Student: A lone histidine, flanked by alanine and arginine near the end of a helix, marks this site on a Deinococcus transcriptional regulator with an XRE-family HTH domain.

The target is: MAKAKEVKTLEEWRAHRGLTVQAMADAAGLTRGAMGDYIKGRKEPGIRLAYRIAGALGVDVTQIANWRPESGGERGSASEDLAAASR

The starting antibody Fv is: VH: QVQLQESGPGLVKPSGTLSLTCAVSGGSDDDISLYTWVRQPPGRGLEWIGEITSNKKTSYNPSLKSRVTISVDQSKSQFSLKLTSVTAADTAVYYCLRPDSDGLAWGQGTLVTVSS VL: DIQLTQSPSSLSASVGDRVTITCRASQSVSIALNWYQQKPGKAPKFLIFSGRFLFSGVPSRFSGGGSGTDFTLTISSLQPEDFATYYCQQTNSNYPTFGQGTKVEIK

Backbone model:
């Protein structure tokens, strides 16, 4: 049976990878401040940026708890778009 | 900026419990932190023991899972490791680690010897 | 469990030499591969994250490459302070593992 992929928040992924916020920002092509905003949930990225951030962590966008439908609620942002795109 | 210091007994008898505390000082005010223990037997490689998040989610090395507990006390800025039923194979330098938003912090390491 | 095998286990080289260390994973770890440097009696120091990105303050003579199962750490011109043991670490799984280490000695 295929194993379920691990799901973590952005901060949990960052810490698990051993990354500083600056290092994660550099890998995603963002400023440290912008990366901090996504990590803290002050902003939600559009779909292209969500893929870039997930790529910086080496994971699928669906593995980022911040952007899953149950954490995002209704409509709105990258998590909803990512669910649609991944189909 | 973040500083970590391991403390605890340096000698533990076989079948006993290894208990270590890591005191955390300095660092940035991040909402969620990850607290990690790693060990290194003398002259050997590194072994990840486990981690706990500030919201109390734990992950443990499967080979140690039945014997290990990691806990965090944010009010004291401390986290801890307990490893039960120790043998000579548990002799190692134990490191606490906190990947912080502004830096990567390792403790200095503390040697724990399991011997009669 | 994801096992990491480093090659070589040890090497001797002269100041100025180009040194390459490899890390092979038993299954794909995507880009989730870090490199550490450890000197005797010291905690490990983070060198490379995500296979190729230098950690802040690491000299540019260090570089990383690869993805999936095959990764390299290269020191383009070995310096006296590069005497150390080098470890790879995967964080692709919820259970990180380390390679066995590569000891670099200067002739």
């Amino acid at each position: 049976m295929a194993k379920a992929k691990e799901v973590k928040t952005l901060e949990e992924w960052r810490a698990h990878r051993g990354l500083t916020v600056q290092a994660m920002a550099d890998a995603a092509g963002l400023t440290r401040g912008a990366m901090g905003d996504y990590i803290k949930g002050r902003k939600e990225p559009g779909i292209r940026l969500a893929y870039r951030i997930a790529g910086a962590l080496g994971v699928d966008v669906t593995q980022i708890a911040n952007w899953r439908p149950e954490s995002g609620g209704e409509r709105g942002s990258a998590s909803e778009d990512l669910a649609a795109a991944s189909r | 900026q973040v500083q970590l210091q391991e403390s605890g007994p340096g000698l533990v008898k076989p079948s006993g419990t290894l208990s270590l505390t890591c005191a955390v000082s300095g660092g940035s005010d991040d909402d969620i932190s990850l607290y990690t223990w790693v060990r290194q037997p003398p002259g050997r490689g590194l072994e990840w023991i486990g981690e706990i998040t500030s919201n109390k989610k734990t992950s443990y090395n499967p080979s140690l899972k039945s014997r290990v507990t990691i806990s965090v006390d944010q009010s004291k800025s401390q986290f801890s490791l307990k490893l039960t039923s120790v043998t000579a194979a548990d002799t190692a330098v134990y490191y606490c680690l906190r990947p912080d938003s502004d830096g990567l912090a390792w403790g200095q390491g503390t040697l724990v010897t399991v011997s009669s | 469990d994801i096992q990491l095998t480093q090659s070589p286990s040890s090497l001797s080289a002269s100041v100025g030499d180009r040194v390459t260390i490899t890390c092979r994973a038993s299954q794909s770890v995507s880009i989730a591969l870090n490199w550490y440097q450890q000197k005797p009696g010291k905690a490990p120091k983070f060198l490379i994250f995500s296979g190729r990105f230098l950690f802040s303050g690491v000299p540019s003579r260090f570089s990383g490459g690869g993805s999936g199962t095959d990764f390299t750490l290269t020191i383009s011109s070995l310096q006296p302070e590069d005497f150390a043991t080098y470890y790879c670490q995967q964080t692709n799984s919820n259970y990180p593992t380390f390679g066995q280490g590569t000891k670099v000695e200067i002739k």

How do they meet?

Tutor: Every structure and binding effect here is a computer prediction, not a measurement. HC and LC mark the antibody's heavy and light chains, each numbered sequentially, and unprefixed residues are the target's. LC CDR3 lies against H16 and R17, and LC phenylalanines cover L19, T20, A23 and A27. The HC loops reach E11, R14, A15 and V21. Each trial is compared with the parent sequence, the best design so far.

Student: HC I32, in CDR1, rests against E11. What does HC I32→L do?

Tutor: Predicted affinity holds steady, and the parent sequence stays. Leucine leans on E12 instead, apparently an even trade.

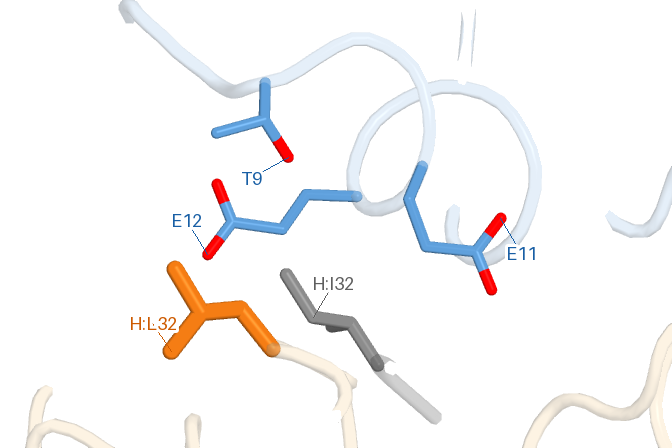
HC I32→L near E11 and E12, with the old side chain gray, the new one orange and target residues blue. In every panel, a dashed line is a polar contact in that particular model; the text follows the consensus of the predictions, so the two can differ.

Student: HC S101, in CDR3, hydrogen-bonds to V21, backbone to backbone. What about HC S101→Y?

Tutor: There is no real change in predicted affinity, so serine stays. Tyrosine keeps the bond and lies against V21 and R32, but the added contact seems to offer little.

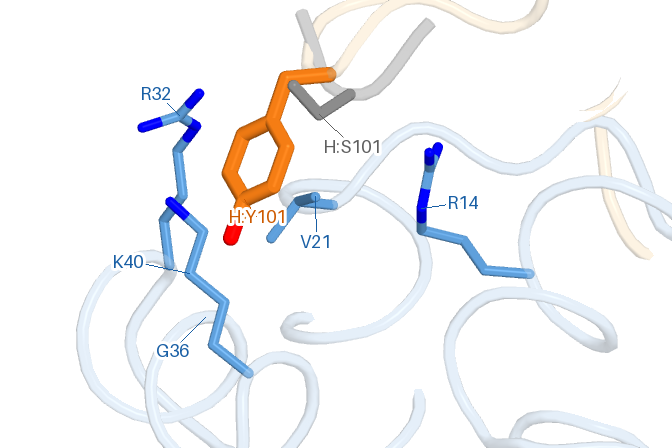
HC S101→Y beside V21 and R32.

Student: HC L104, also in CDR3, grazes G18. And HC L104→Y?

Tutor: Predicted affinity is about level, and the swap is dropped. The ring meets G18 more fully, without evident benefit.

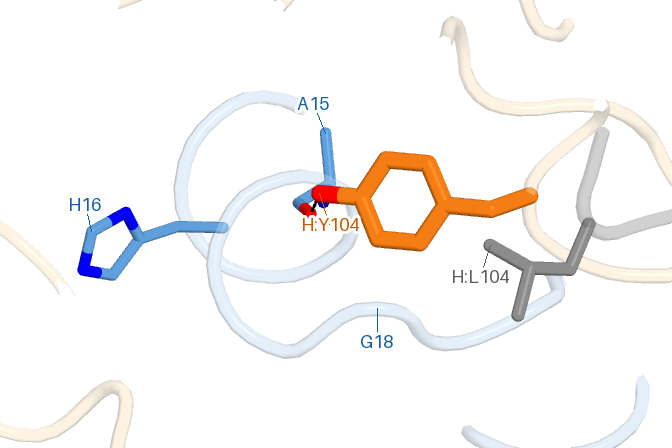
HC L104→Y near A15, H16 and G18.

Student: LC P96, in CDR3, sits against H16. What happens with LC P96→K?

Tutor: Predicted affinity rises sharply, and lysine enters the parent sequence. It still rests on H16 and now hydrogen-bonds to its backbone. Carbonyls at a helix end often lack partners, so a long, positive donor probably suits this spot, whereas proline has no hydrogen to donate. Elsewhere, LC S30 bonds to the G58 backbone and LC I31 meets L57, while HC P99 leaves A15 and LC N94 leaves E6.

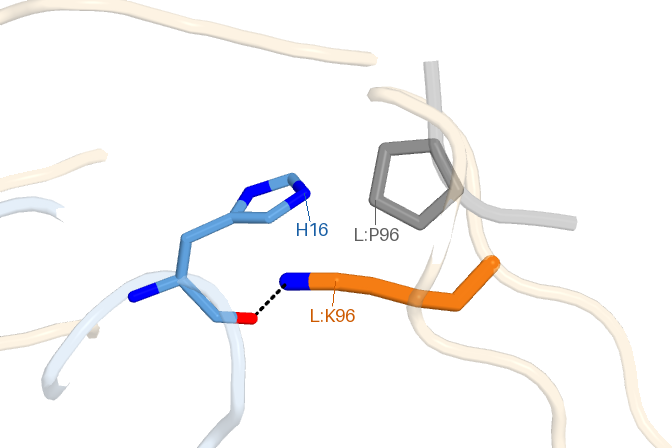
LC P96→K beside H16.

Student: LC N34, in CDR1, now only brushes R17. How does LC N34→Y fare?

Tutor: Predicted affinity falls, so asparagine remains. Tyrosine presses on R17 and bonds to its backbone, and the LC N92 backbone bonds to H16. However, the hydrogen bonds from HC S101 to V21 and LC S93 to H16 disappear, as does a salt bridge from HC D102 to R32. The bulky ring may nudge the wider interface out of place.

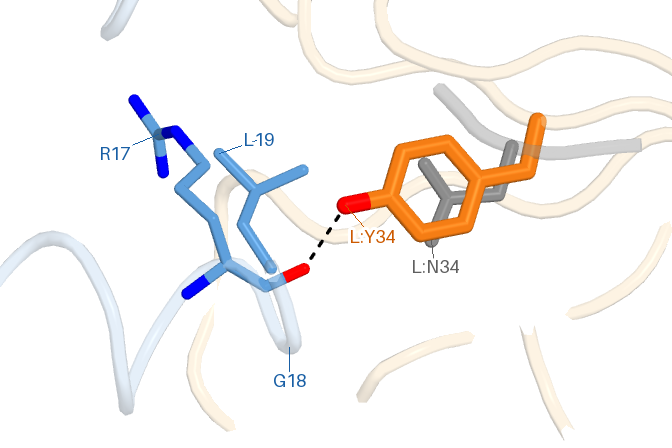
LC N34→Y near R17, G18 and L19.

Student: Take that CDR3 aspartate, paired with R32. What comes of HC D102→S?

Tutor: Predicted affinity hardly moves, and the parent sequence stands. Serine finds no lasting partner, and the same HC S101 and LC S93 bonds vanish. These links therefore look dispensable, and their loss alone probably doesn't explain the previous trial.

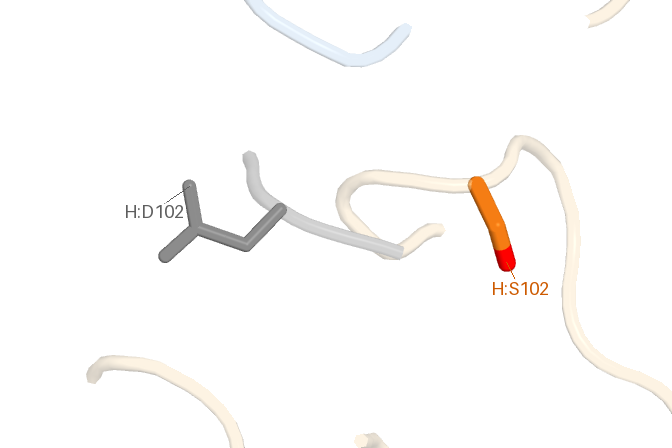
HC D102→S, with the old binder overlaid on the new pose and no target residue close enough to draw.

Student: HC D100, in CDR3, skims R14, L19 and T20. LC F55, in CDR2, now has no stable contact. LC T91, in CDR3, lies on R17 and bonds through its backbone to H16 and R17. What if HC D100→Y, LC F55→L and LC T91→D come together?

Tutor: Predicted affinity rises, and all three are carried forward. LC D91 keeps threonine's contacts and adds a salt bridge to R17, while HC Y100 just reaches T20 and LC L55 just reaches A23. The pose shifts: HC I32 meets A15, LC F53 meets G55, and the HC S101 backbone bonds to T20 instead of V21. The HC D102 salt bridge and the LC S30 bond to G58 are lost. Pairing a carboxylate with arginine plausibly helps, but this trial cannot divide the credit.

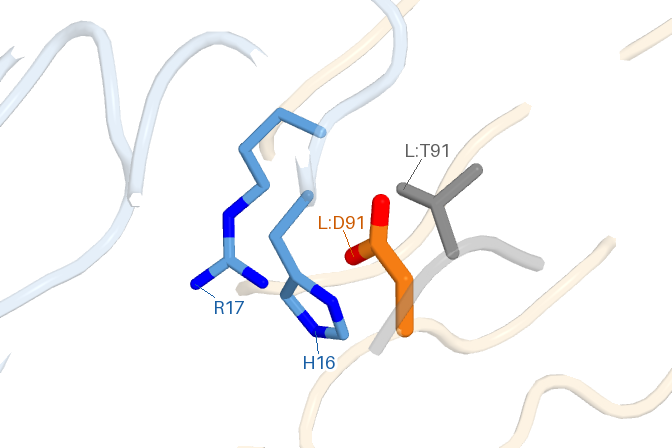
LC T91→D beside H16 and R17.

Student: HC K57, in CDR2, has no regular partner on the target. What does HC K57→Q give?

Tutor: A fall in predicted affinity, so lysine is kept. Glutamine has no partner either, and the LC D91 backbone loses its bond to H16. The local contacts don't explain this result.

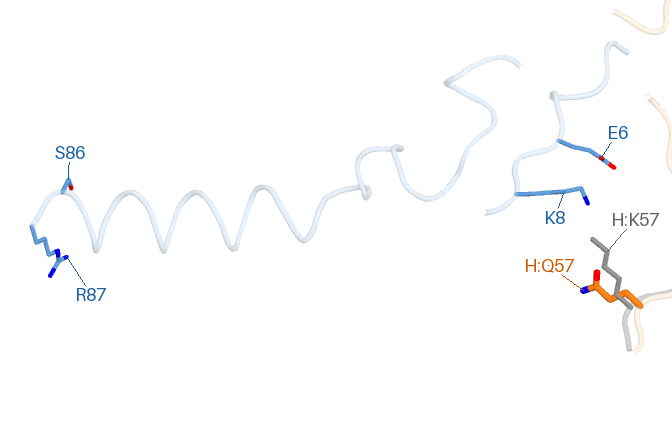
HC K57→Q with E6, K8, S86 and R87.

Student: HC P99, in CDR3, now rests on G18. And HC P99→W?

Tutor: Predicted affinity falls steeply, and proline stays. No reliable binding arrangement emerges. The antibody approaches closely at this glycine, so tryptophan probably has too little room.

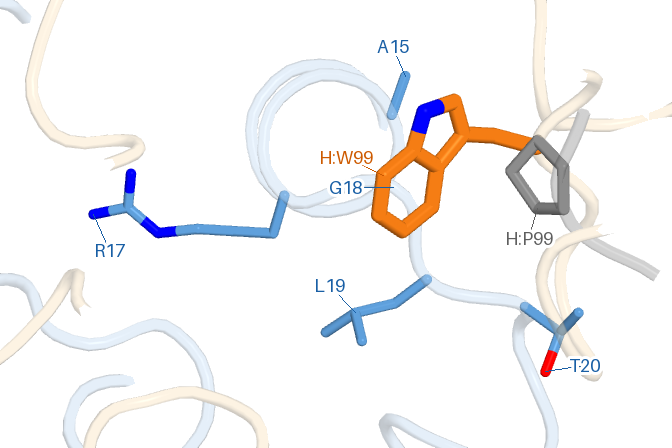
HC P99→W overlaid on the earlier pose, near R17, G18 and L19.

Student: LC K96 lies on H16 and bonds to its backbone. What about LC K96→R?

Tutor: With arginine, predicted affinity falls, and the swap is set aside. It makes the same kinds of contact, so these don't explain the difference. Perhaps its broad, flat tip fits less comfortably than lysine's compact amine.

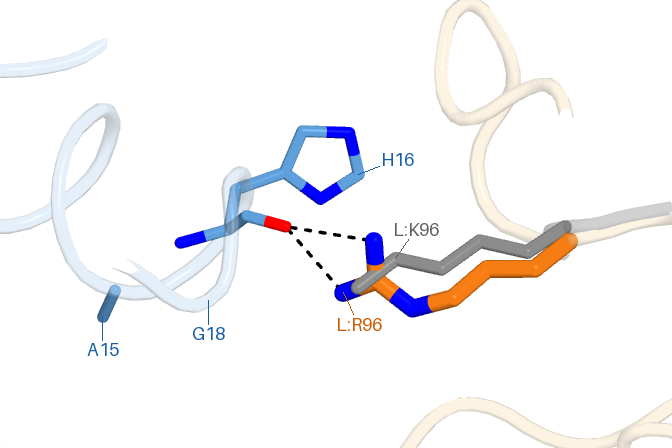
LC K96→R near A15, H16 and G18.

Student: From the same lysine on H16, what does LC K96→Y do?

Tutor: Predicted affinity falls a long way, leaving lysine in place. The complex is too uncertain for its contacts to be read. Taken with proline and arginine, this suggests the position prefers a slim, flexible, positive donor.

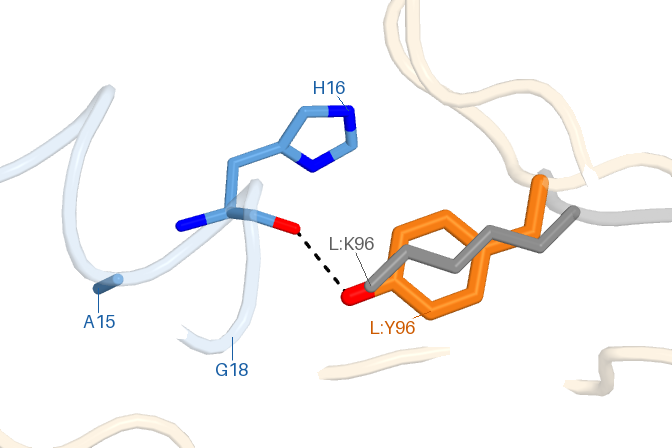
LC K96→Y with A15, H16 and G18.

Student: LC L55 lightly touches A23. How does LC L55→F, restoring the starting residue, turn out?

Tutor: There is a large fall in predicted affinity, so leucine remains. Phenylalanine contacts L19 and A23, but framework residue LC F46 loses L19, and HC D102 comes near the similarly negative D26. The ring may disturb its neighbours' fit. This isolates one of the three combined swaps and shows that leucine matters in the present background.

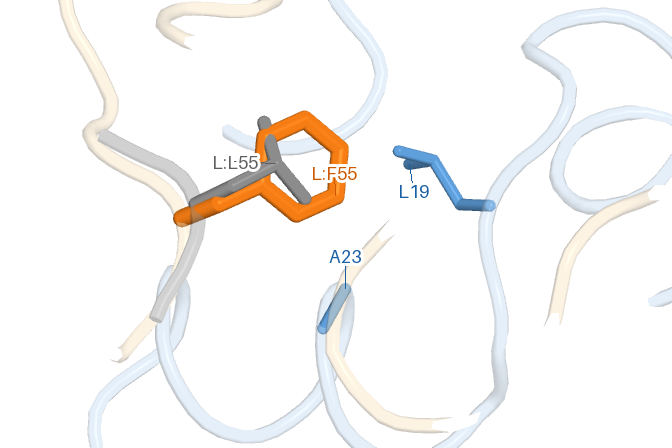
LC L55→F beside L19 and A23.

Student: LC I31, in CDR1, now lies against G58. What follows from LC I31→V?

Tutor: Predicted affinity rises, and valine joins the parent sequence. It also lies against G58, so the contacts offer no clear reason. A shorter branched side chain might settle more easily against this loop.

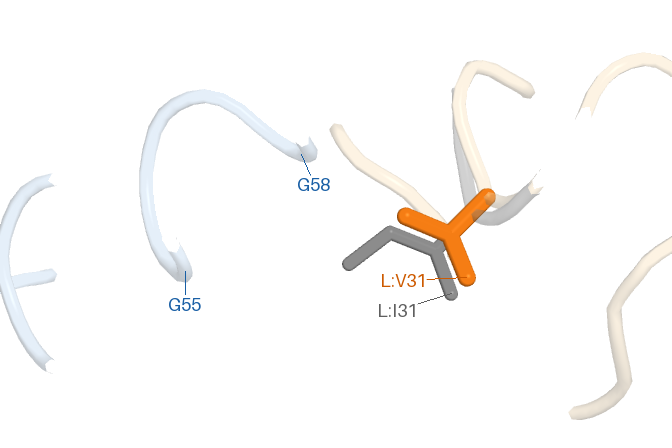
LC I31→V near G55 and G58.

Student: Back at HC P99, on G18, what about HC P99→V?

Tutor: Predicted affinity is essentially unchanged, so proline is retained. Valine touches G18 and L19, HC S101 regains its V21 bond, HC D102 pairs with R32 again, and LC F49 meets A23. Given the tryptophan result, compactness seems more important here than added contacts.

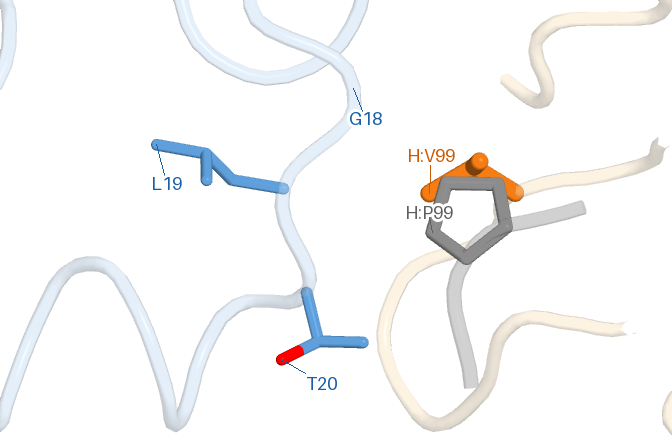
HC P99→V beside G18, L19 and T20.

Student: HC D31, in CDR1, makes glancing contact with R14. And HC D31→T?

Tutor: That leaves predicted affinity much as it is, and the swap isn't adopted. Threonine rests on E11 and hydrogen-bonds to R14, and the HC D30 backbone bonds to K40. HC D102 also approaches D26, so repulsion may offset those gains.

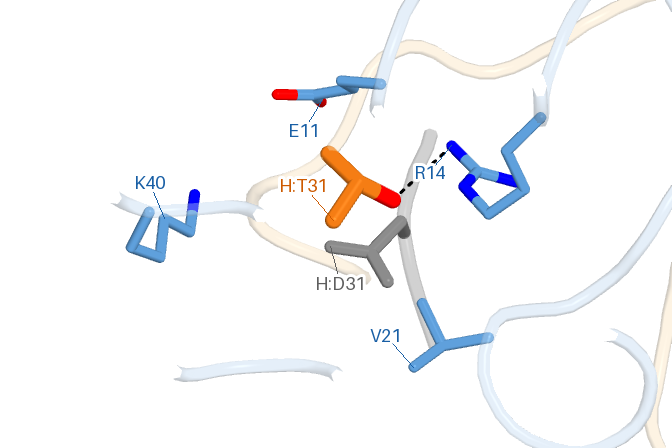
HC D31→T near E11, R14 and K40.

Student: LC F49, in the framework, covers L19 and A27. In CDR2, LC F53 covers A27, G55 and A56, and LC L55 grazes A23. What do LC F49→I, LC F53→P and LC L55→G do together?

Tutor: Predicted affinity falls heavily, and none is kept. The antibody has no dependable placement on the target. Removing both rings and the leucine probably strips a hydrophobic surface, and proline and glycine may reshape the loop, but no single swap can be blamed.

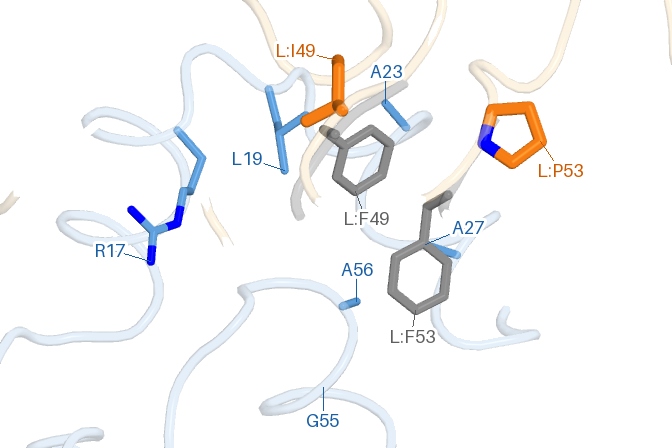
LC F49→I and LC F53→P overlaid on the earlier pose, near L19, A27, G55 and A56.

Student: HC L104 still brushes G18. What happens with HC L104→P?

Tutor: Predicted affinity falls markedly, so leucine stays. Proline makes no sustained contact, and LC F46 comes off L19. Since tyrosine is tolerated in an earlier background, proline's constrained backbone or smaller bulk may deprive nearby residues of support.

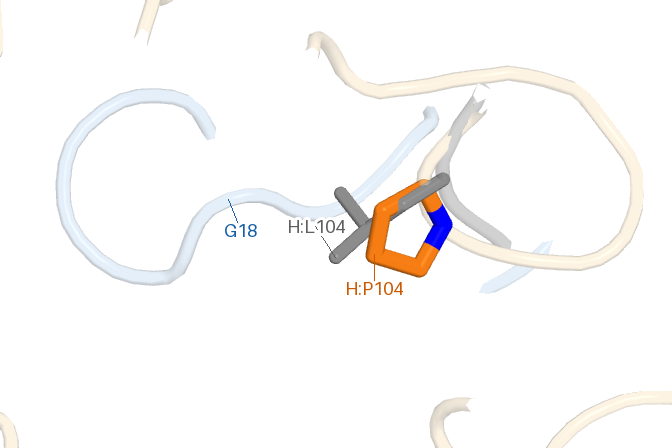
HC L104→P near G18.

Student: Which design comes out best overall?

Tutor: The one carrying HC D100→Y, LC I31→V, LC F55→L, LC T91→D and LC P96→K. Its predicted affinity is far above the starting design's, and its interface is modelled with confidence.

Its sequence is: VH: QVQLQESGPGLVKPSGTLSLTCAVSGGSDDDISLYTWVRQPPGRGLEWIGEITSNKKTSYNPSLKSRVTISVDQSKSQFSLKLTSVTAADTAVYYCLRPYSDGLAWGQGTLVTVSS VL: DIQLTQSPSSLSASVGDRVTITCRASQSVSVALNWYQQKPGKAPKFLIFSGRFLLSGVPSRFSGGGSGTDFTLTISSLQPEDFATYYCQQDNSNYKTFGQGTKVEIK

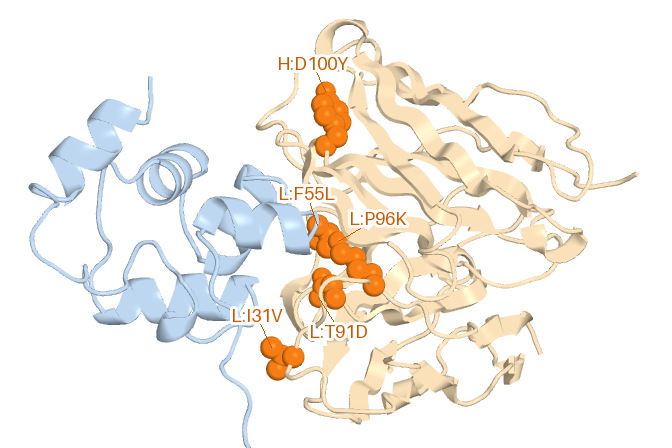
The whole final complex, with the target pale blue, the binder pale orange and side chains that differ from the start as orange spheres.

Student: So what does this target want from a binder?

Tutor: The predictions favor a polar grip on the helix end at H16 and R17. Lysine at LC 96, bonding to the H16 backbone, has the clearest support, and even arginine falls short of it. The LC D91 and LC S93 backbones add hydrogen bonds, and the aspartate pairs with R17, though its own contribution is never isolated.

Next to that grip, they favor hydrophobic cover: LC F46 and LC F49 over L19, and LC F53 over A27, G55 and A56. Moderate size suits the neighbouring positions, with leucine preferred to phenylalanine at LC 55 and valine to isoleucine at LC 31. Opposite G18, HC 99 does best with something compact, such as proline or valine. HC S101 bonds to T20 and HC D30 pairs with R32 in the final model, but no swap confined to HC raises predicted affinity.

The predictions argue against large rings at HC 99, LC 34 and LC 96, proline at HC 104, glutamine at HC 57, and stripping the hydrophobic patch around LC CDR2. Extra contacts alone are a poor guide, because several swaps add them while predicted affinity stays level or falls.